A lone glutamate, set in a loop beside a proline, was the only acidic residue at this site, which otherwise consisted mostly of small, polar and aliphatic residues in and around helices. The target was a response regulator with a CheY-like receiver domain and a winged-helix DNA-binding domain, from the Terrabacteria group; the sequence may represent just one domain.

Target sequence: MTKPMKYRDLVRLLKNAGFVFAREGKGDHEVWEHPELSRPVILTQTREISPAVTRIALKAIEQLSKNA

Starting nanobody (VHH): QVQLQESGGGLVQAGGSLRLSCAASEHNPFVRTVGWFRQAPGKEREFVAAIRLSDGSTYYADSVKGRFTISRDNAKRTQYLQMSSLKPEDTAVYYCAAGFTRRLSLDGTYYTYWGQGTQVTVSS

A model of the two together, with the target as the first chain:
């Protein structure tokens, strides 16, 4: 099962995969985009990212590996 | 963090040849495209050539077609720019670049990693 992940660690993985910070969303949300994906990854501005959000982000990275 | 390092620049006479190399400090499996740009004094940086890593497709600026060849050695994580029939107009700082999109784009904003540049000077 997916564990929570620290924000800084998840962002490092996202950046390594080619995601860029695009903008702040409503509330304390961040929008991260990748040029090869239509759906952004939405992160909450918190030290620890929930298992649900972590799973979504990791699946997006996994999608990029498959689309190689 | 991927770091790119160019080498092979120098002074060469018109009509001569040079081979530029660009080595990556580490493998990044998400990089899709690598390329070369150049910037002459007083001019904007311009696209030279790019290669898509997945299928080896290439794209060249019109000004260098037939004279320059981009290639890639995946085992060494190194791309090359073979420059032939050099002209004084080719004088510039040459930068290698890497991007996360499969698009062979002439727009530098699609490239994320950049080298420090290597000087190529072509004399008459």
């Amino acid at each position: 099962m997916t564990k929570p992940m620290k924000y800084r660690d998840l962002v490092r993985l996202l950046k390594n995969a080619g995601f860029v910070f695009a903008r702040e969303g409503k509330g304390d949300h961040e929008v991260w985009e990748h040029p090869e994906l239509s759906r952004p990854v939405i992160l909450t501005q918190t030290r620890e990212i929930s298992p649900a959000v972590t799973r979504i982000a990791l699946k997006a990275i996994e999608q990029l590996s498959k689309n190689a | 963090q991927v770091q790119l390092q160019e080498s092979g620049g120098g002074l060469v006479q018109a009509g001569g040849s040079l081979r530029l190399s660009c080595a990556a400090s580490e493998h990044n499996p998400f990089v899709r495209t690598v390329g070369w740009f150049r910037q002459a004094p007083g001019k904007e940086r311009e696209f030279v050539a790019a290669i898509r890593l997945s299928d080896g497709s290439t794209y060249y600026a019109d000004s260098v077609k037939g004279r320059f060849t981009i290639s890639r050695d995946n085992a060494k994580r190194t791309q090359y720019l073979q420059m032939s029939s050099l002209k004084p107009e080719d004088t510039a700082v040459y930068y290698c670049a890497a991007g996360f999109t499969r698009r062979l784009s002439l727009d530098g904003t699609y490239y994320t990693y950049w080298g420090q540049g290597t000087q190529v000077t072509v004399s008459s």

Residues are numbered sequentially along each chain, without an antibody scheme. All structures and outcomes came from computation, and none was measured in the laboratory.

In the binder's CDR1, N28 hydrogen-bonded to target N16, F30 rested against A17, I61 and L64, and R32 reached L64 and A68. In CDR3, F100 covered target N16, A17 and G18, T101 met P35 and the glutamate, E36, and the backbone of R102 hydrogen-bonded to E36. This design was the current lead at the outset.

## Trial 1

N28L, S54H and R103L together were predicted to be severely damaging. The variant could not be placed reliably on the target. Leucine cannot reproduce the hydrogen bonds from N28 to target N16 and its backbone, a plausible cause, since binder S54 (CDR2) and R103 had only grazed target A68 and E36.

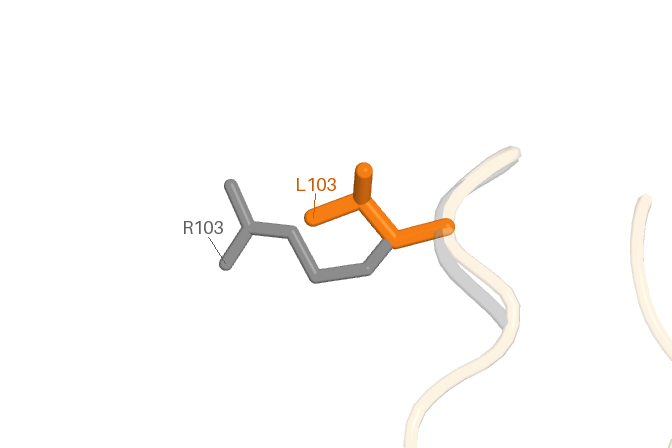
R103L on the earlier pose, with no target residue near enough to draw; in close-ups the old side chain is gray, the new one orange and target residues blue. In every panel, a dashed line is a polar contact in that particular model; some don't hold up in repeat predictions, and the text doesn't count them.

## Trial 2

Pairing N28F with R102Y was predicted to be highly damaging. No dependable binding arrangement emerged. Phenylalanine removed the amide that bonded to target N16, while tyrosine removed a positive charge near target E36. Either could have been responsible.

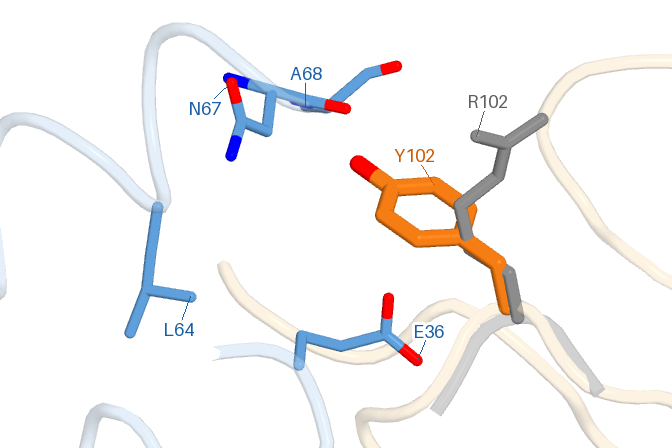
R102Y laid onto the earlier pose, with target E36, L64, N67 and A68.

## Trial 3

For R32I with R103H, the prediction was heavy damage. The complex became uncertain. R32 had hydrogen-bonded to the backbone of target L64 and lain against A68, and a short, branched isoleucine offers neither that reach nor a side-chain donor. This seemed a likelier cause than the change at the peripheral R103.

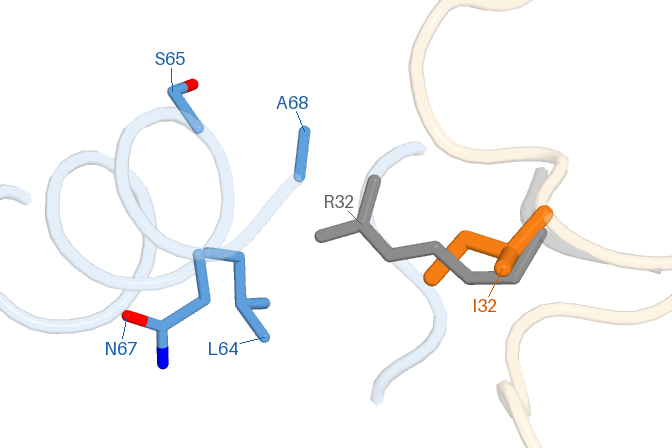
R32I laid onto the earlier pose, with target L64, S65, N67 and A68.

## Trial 4

F30W, R32Y and F100L were predicted to be very damaging as a set. They disturbed several anchors at once and left no credible pose. Tryptophan may have crowded target A17, I61 and L64, tyrosine replaced the arginine bonded to L64, and leucine offered less flat surface to N16, A17 and G18.

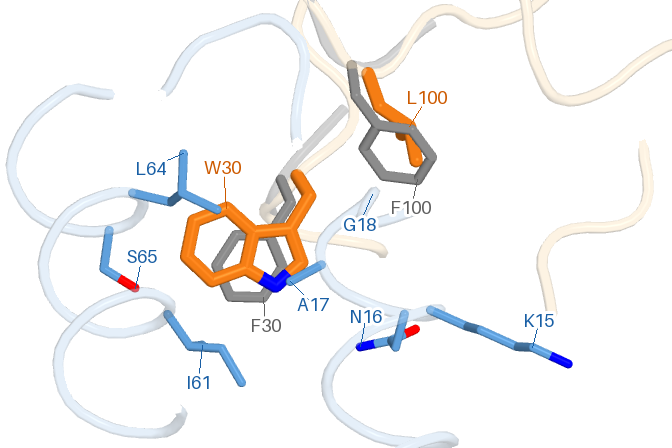
F100L and F30W laid onto the earlier pose, with target K15 to G18, I61, L64 and S65.

## Trial 5

Severe damage was predicted from R32Y, S54A and F100S. The binder's position could not be established. Besides losing the arginine at target L64, it had only a small serine where a ring had covered N16 to G18. Both losses probably mattered more than trimming S54.

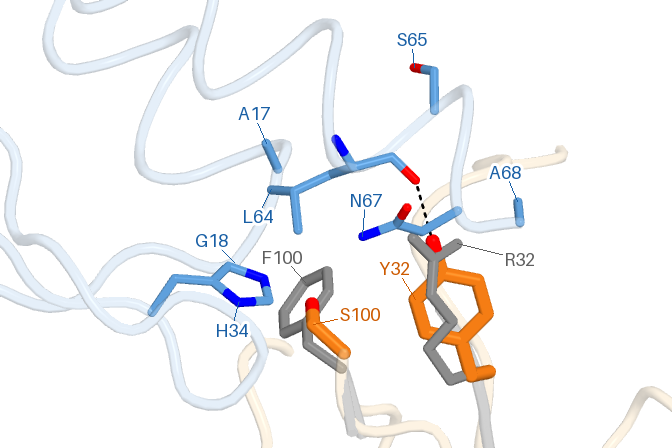
F100S and R32Y, with target A17, G18, H34, L64, S65, N67 and A68.

## Trial 6

The combination of R32M, T101L and R102K was predicted to be strongly damaging. No trustworthy complex formed in the model. Methionine is long but cannot donate arginine's hydrogen bond to target L64, and leucine lacks the hydroxyl with which T101 could bond to E36. Keeping a positive charge at binder position 102 was not enough.

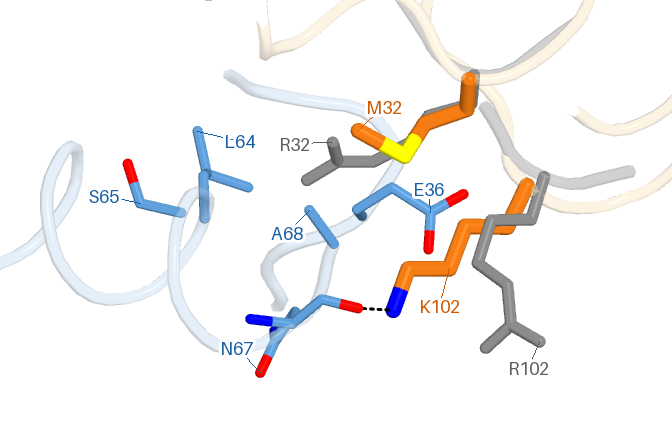
R102K and R32M, with target E36, L64, S65, N67 and A68.

## Trial 7

F30Y, V31L and D107R were predicted to be advantageous, and the variant became the current lead. Y30 lay against target A17, I61 and L64 just as phenylalanine had, so the hydrophobic patch accommodated an added hydroxyl. Binder positions 31 and 107 made no lasting target contact before or after. The contacts did not explain the gain, and no single change could be credited.

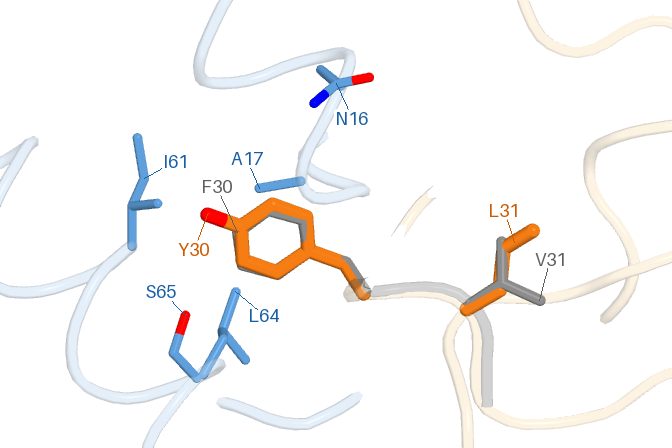
F30Y and V31L, with target N16, A17, I61, L64 and S65.

## Trial 8

L31I with R32K was predicted to be damaging relative to the current lead, though less drastically than earlier setbacks. Lysine kept the hydrogen bond to the backbone of target L64 and added one to that of N67, but lost the contact with A68. Binder Y30 also gained contact with target S65. Arginine's broader end may have fitted better, although I31, still without steady target contact, could have altered the loop.

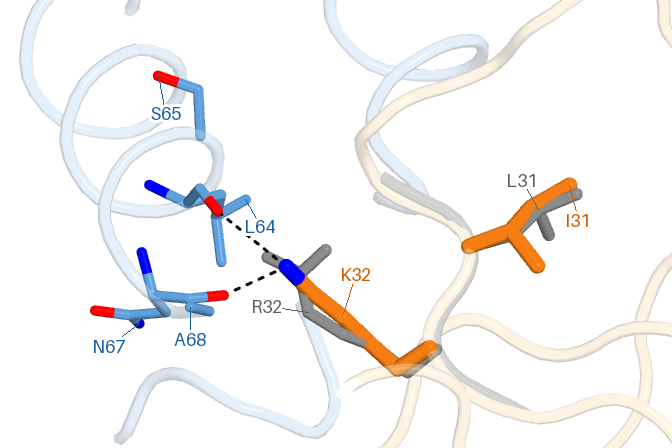
R32K and L31I, with target L64, S65, N67 and A68.

## Trial 9

N28K, R32L and Y113R were predicted to do severe damage. The pose was no longer dependable. Lysine replaced the compact amide bonded to target N16, and leucine could not bond to the L64 backbone. Binder Y113 had only brushed target K15, but arginine there risked charge repulsion.

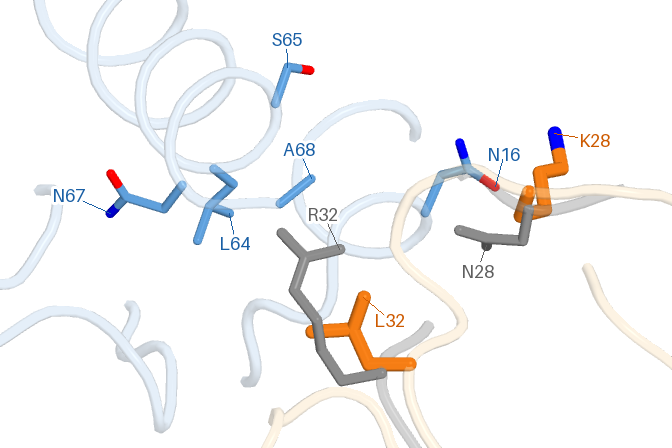
R32L and N28K laid onto the earlier pose, with target N16, L64, S65, N67 and A68.

## Trial 10

Introducing S54Y and R102M was predicted to be very damaging. The model gave no reliable placement. R102 had bonded to target E36 through its backbone, which methionine shares, so that bond alone did not explain the result. Lost charge near E36, or a bulky tyrosine near target A68, might have.

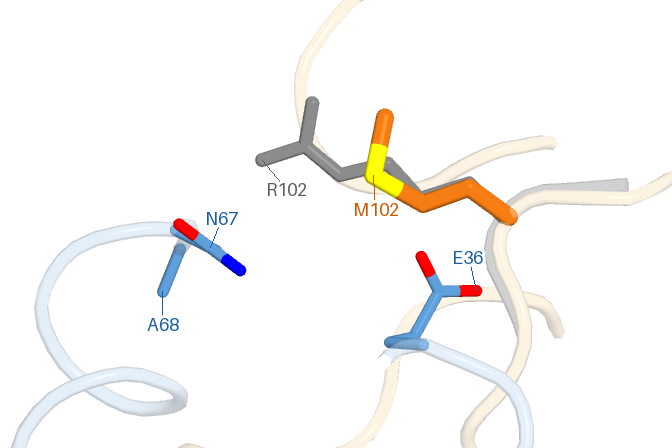
R102M, with target E36, N67 and A68.

## Trial 11

Y30L, S54Q and F100E proved highly damaging in the prediction. No convincing complex remained. The binder lost both the ring against target A17, I61 and L64 and the ring over N16 to G18. Glutamate would also be costly to bury on that uncharged surface.

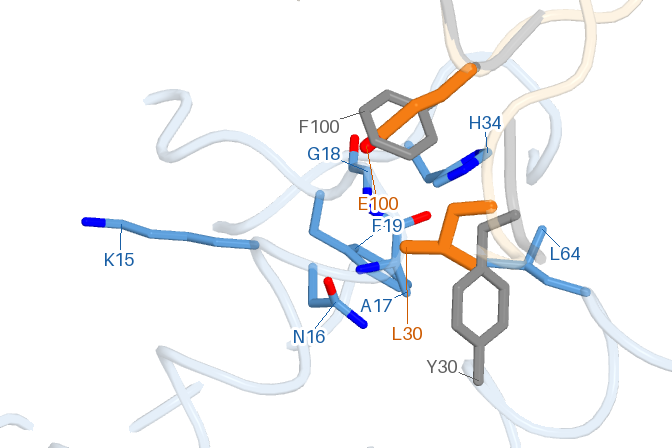
F100E and Y30L laid onto the earlier pose, with target K15 to F19, H34 and L64.

## Trial 12

Y30K plus T101V was predicted to be severely damaging. The binding arrangement became unclear. Lysine brought a charge to the hydrophobic patch of target A17, I61 and L64, probably a poor match. Valine kept threonine's shape near target P35 but could not hydrogen-bond to E36.

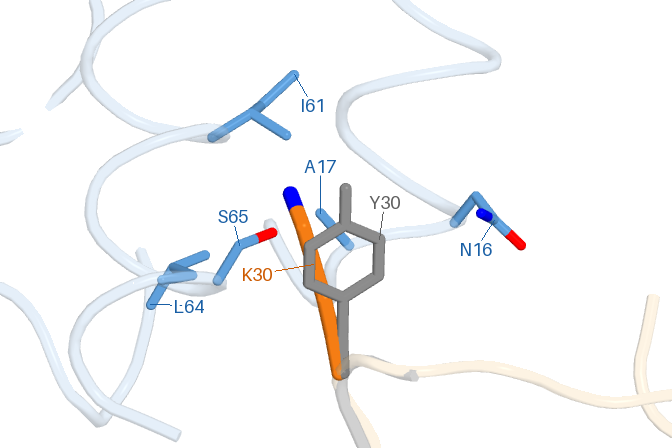
Y30K laid onto the earlier pose, with target N16, A17, I61, L64 and S65.

## Trial 13

Heavy damage was predicted for F100E, T101H and R102T. With this stretch of CDR3 rewritten, the binder found no reliable position. It had lost its aromatic cover for target N16 to G18, and its charge had shifted toward negative near E36, which plausibly disfavored the approach.

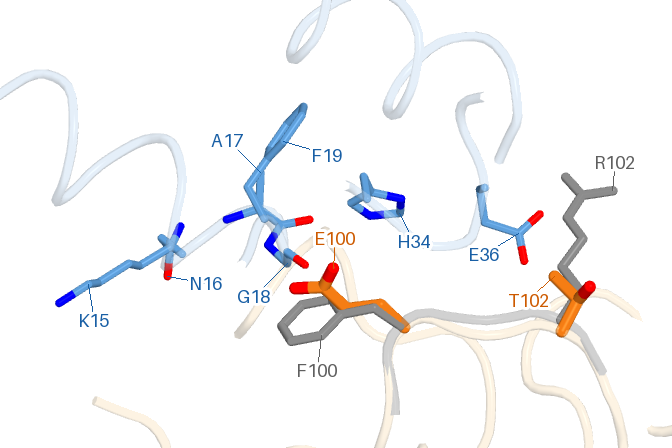
F100E and R102T laid onto the earlier pose, with target K15 to F19, H34 and E36.

## Trial 14

F100H and R102N were predicted to be damaging, plainly but not drastically. Histidine stayed against target A17 and G18 but lost N16, suggesting that a smaller ring partly substituted for phenylalanine. N102 kept the backbone bond to target E36 and added further hydrogen bonding and close contact with it. Those additions did not make up for what the pair gave away.

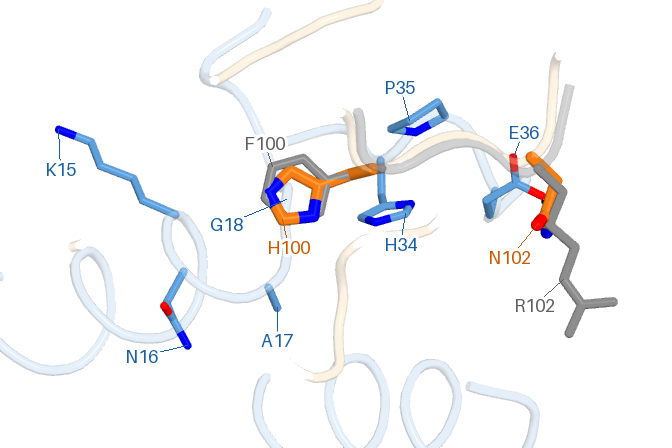
F100H and R102N, with target K15 to G18, H34, P35 and E36.

## Trial 15

The pair T101R and L106P was predicted to be advantageous, and it joined the current lead. R101 remained against target P35 but lost threonine's hydrogen bond to E36, so that bond was dispensable here. Binder position 106 had no steady target contact either way. Extra positive charge near E36 or a loop stiffened by proline may have helped, but neither was tested alone.

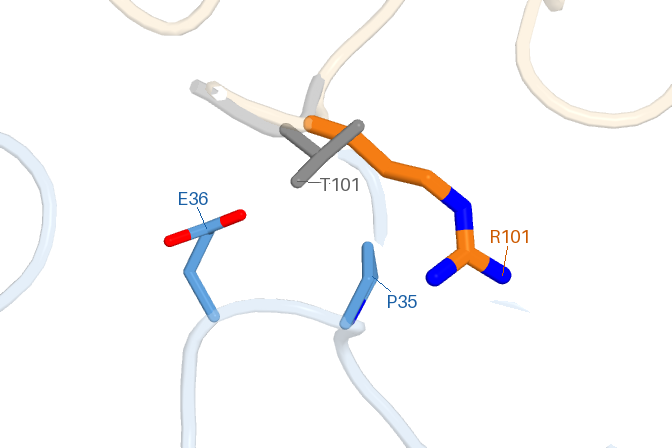
T101R, with target P35 and E36.

## Trial 16

Together, R32D and F100L were predicted to be strongly damaging. The complex could not be modelled with confidence. Aspartate is short and negative, ill suited to the backbone carbonyl of target L64 that arginine presumably engaged. Leucine again removed the ring over N16 to G18.

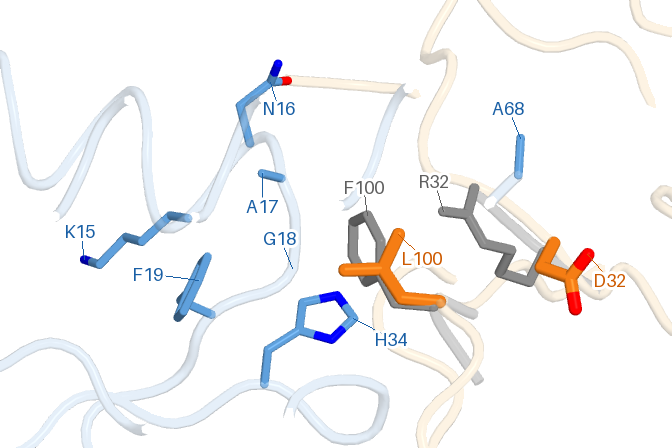
F100L and R32D laid onto the earlier pose, with target K15 to F19, H34 and A68.

## Trial 17

R101T, Y111A and T112L were predicted to be severely damaging. No reliable pose survived, although threonine at binder position 101 had contacted target P35 and E36 in earlier leads. Binder Y111 and T112 had no steady target contact, so the contacts left the loss unexplained. CDR3 may have lost internal support, or threonine may have suited the P106 loop poorly.

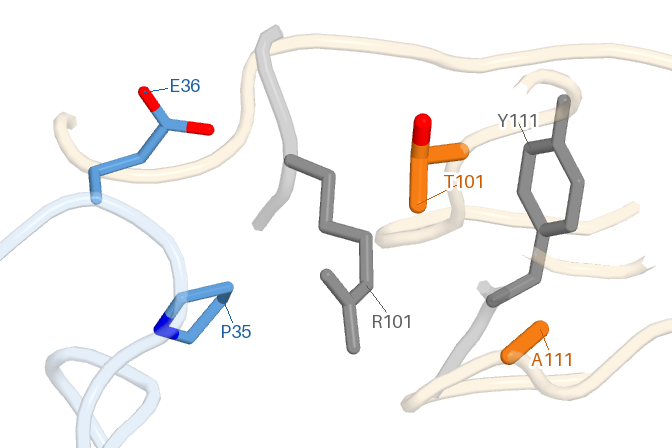
R101T and Y111A laid onto the earlier pose, with target P35 and E36.

## The resulting design

The best design came from trial 15 and carried F30Y, V31L, T101R, L106P and D107R. It was predicted to improve on the start, with moderate confidence in its interface.

Final sequence: QVQLQESGGGLVQAGGSLRLSCAASEHNPYLRTVGWFRQAPGKEREFVAAIRLSDGSTYYADSVKGRFTISRDNAKRTQYLQMSSLKPEDTAVYYCAAGFRRRLSPRGTYYTYWGQGTQVTVSS

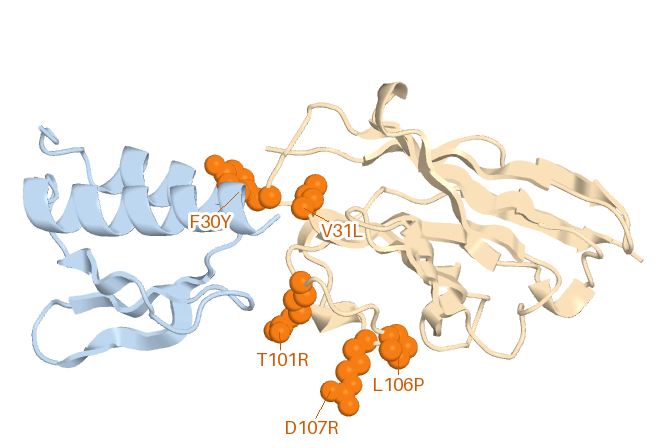
The whole final complex, with the target pale blue, the binder pale orange and side chains that differ from the start as orange spheres.

## What the target wants

Because every trial combined changes, preferences at single positions remain inferences. In CDR1, the predictions favored a compact amide at 28 to hydrogen-bond with target N16, tyrosine or phenylalanine at 30 against A17, I61 and L64, and arginine at 32 to reach the L64 backbone and A68. In CDR3, they favored phenylalanine at 100 over target N16 to G18, arginine at 101 against P35, and arginine at 102, which in the final design lay against E36 and bonded to it through the backbone.

The predictions disfavored variants with hydrophobic residues or lysine at 28, nonaromatic residues or tryptophan at 30, and small, aliphatic or acidic residues at 100. Every variant lacking R32 or R102 fared worse. Both gains included changes away from the contact surface, but so did a severe loss, so residues that may support the loops also call for care.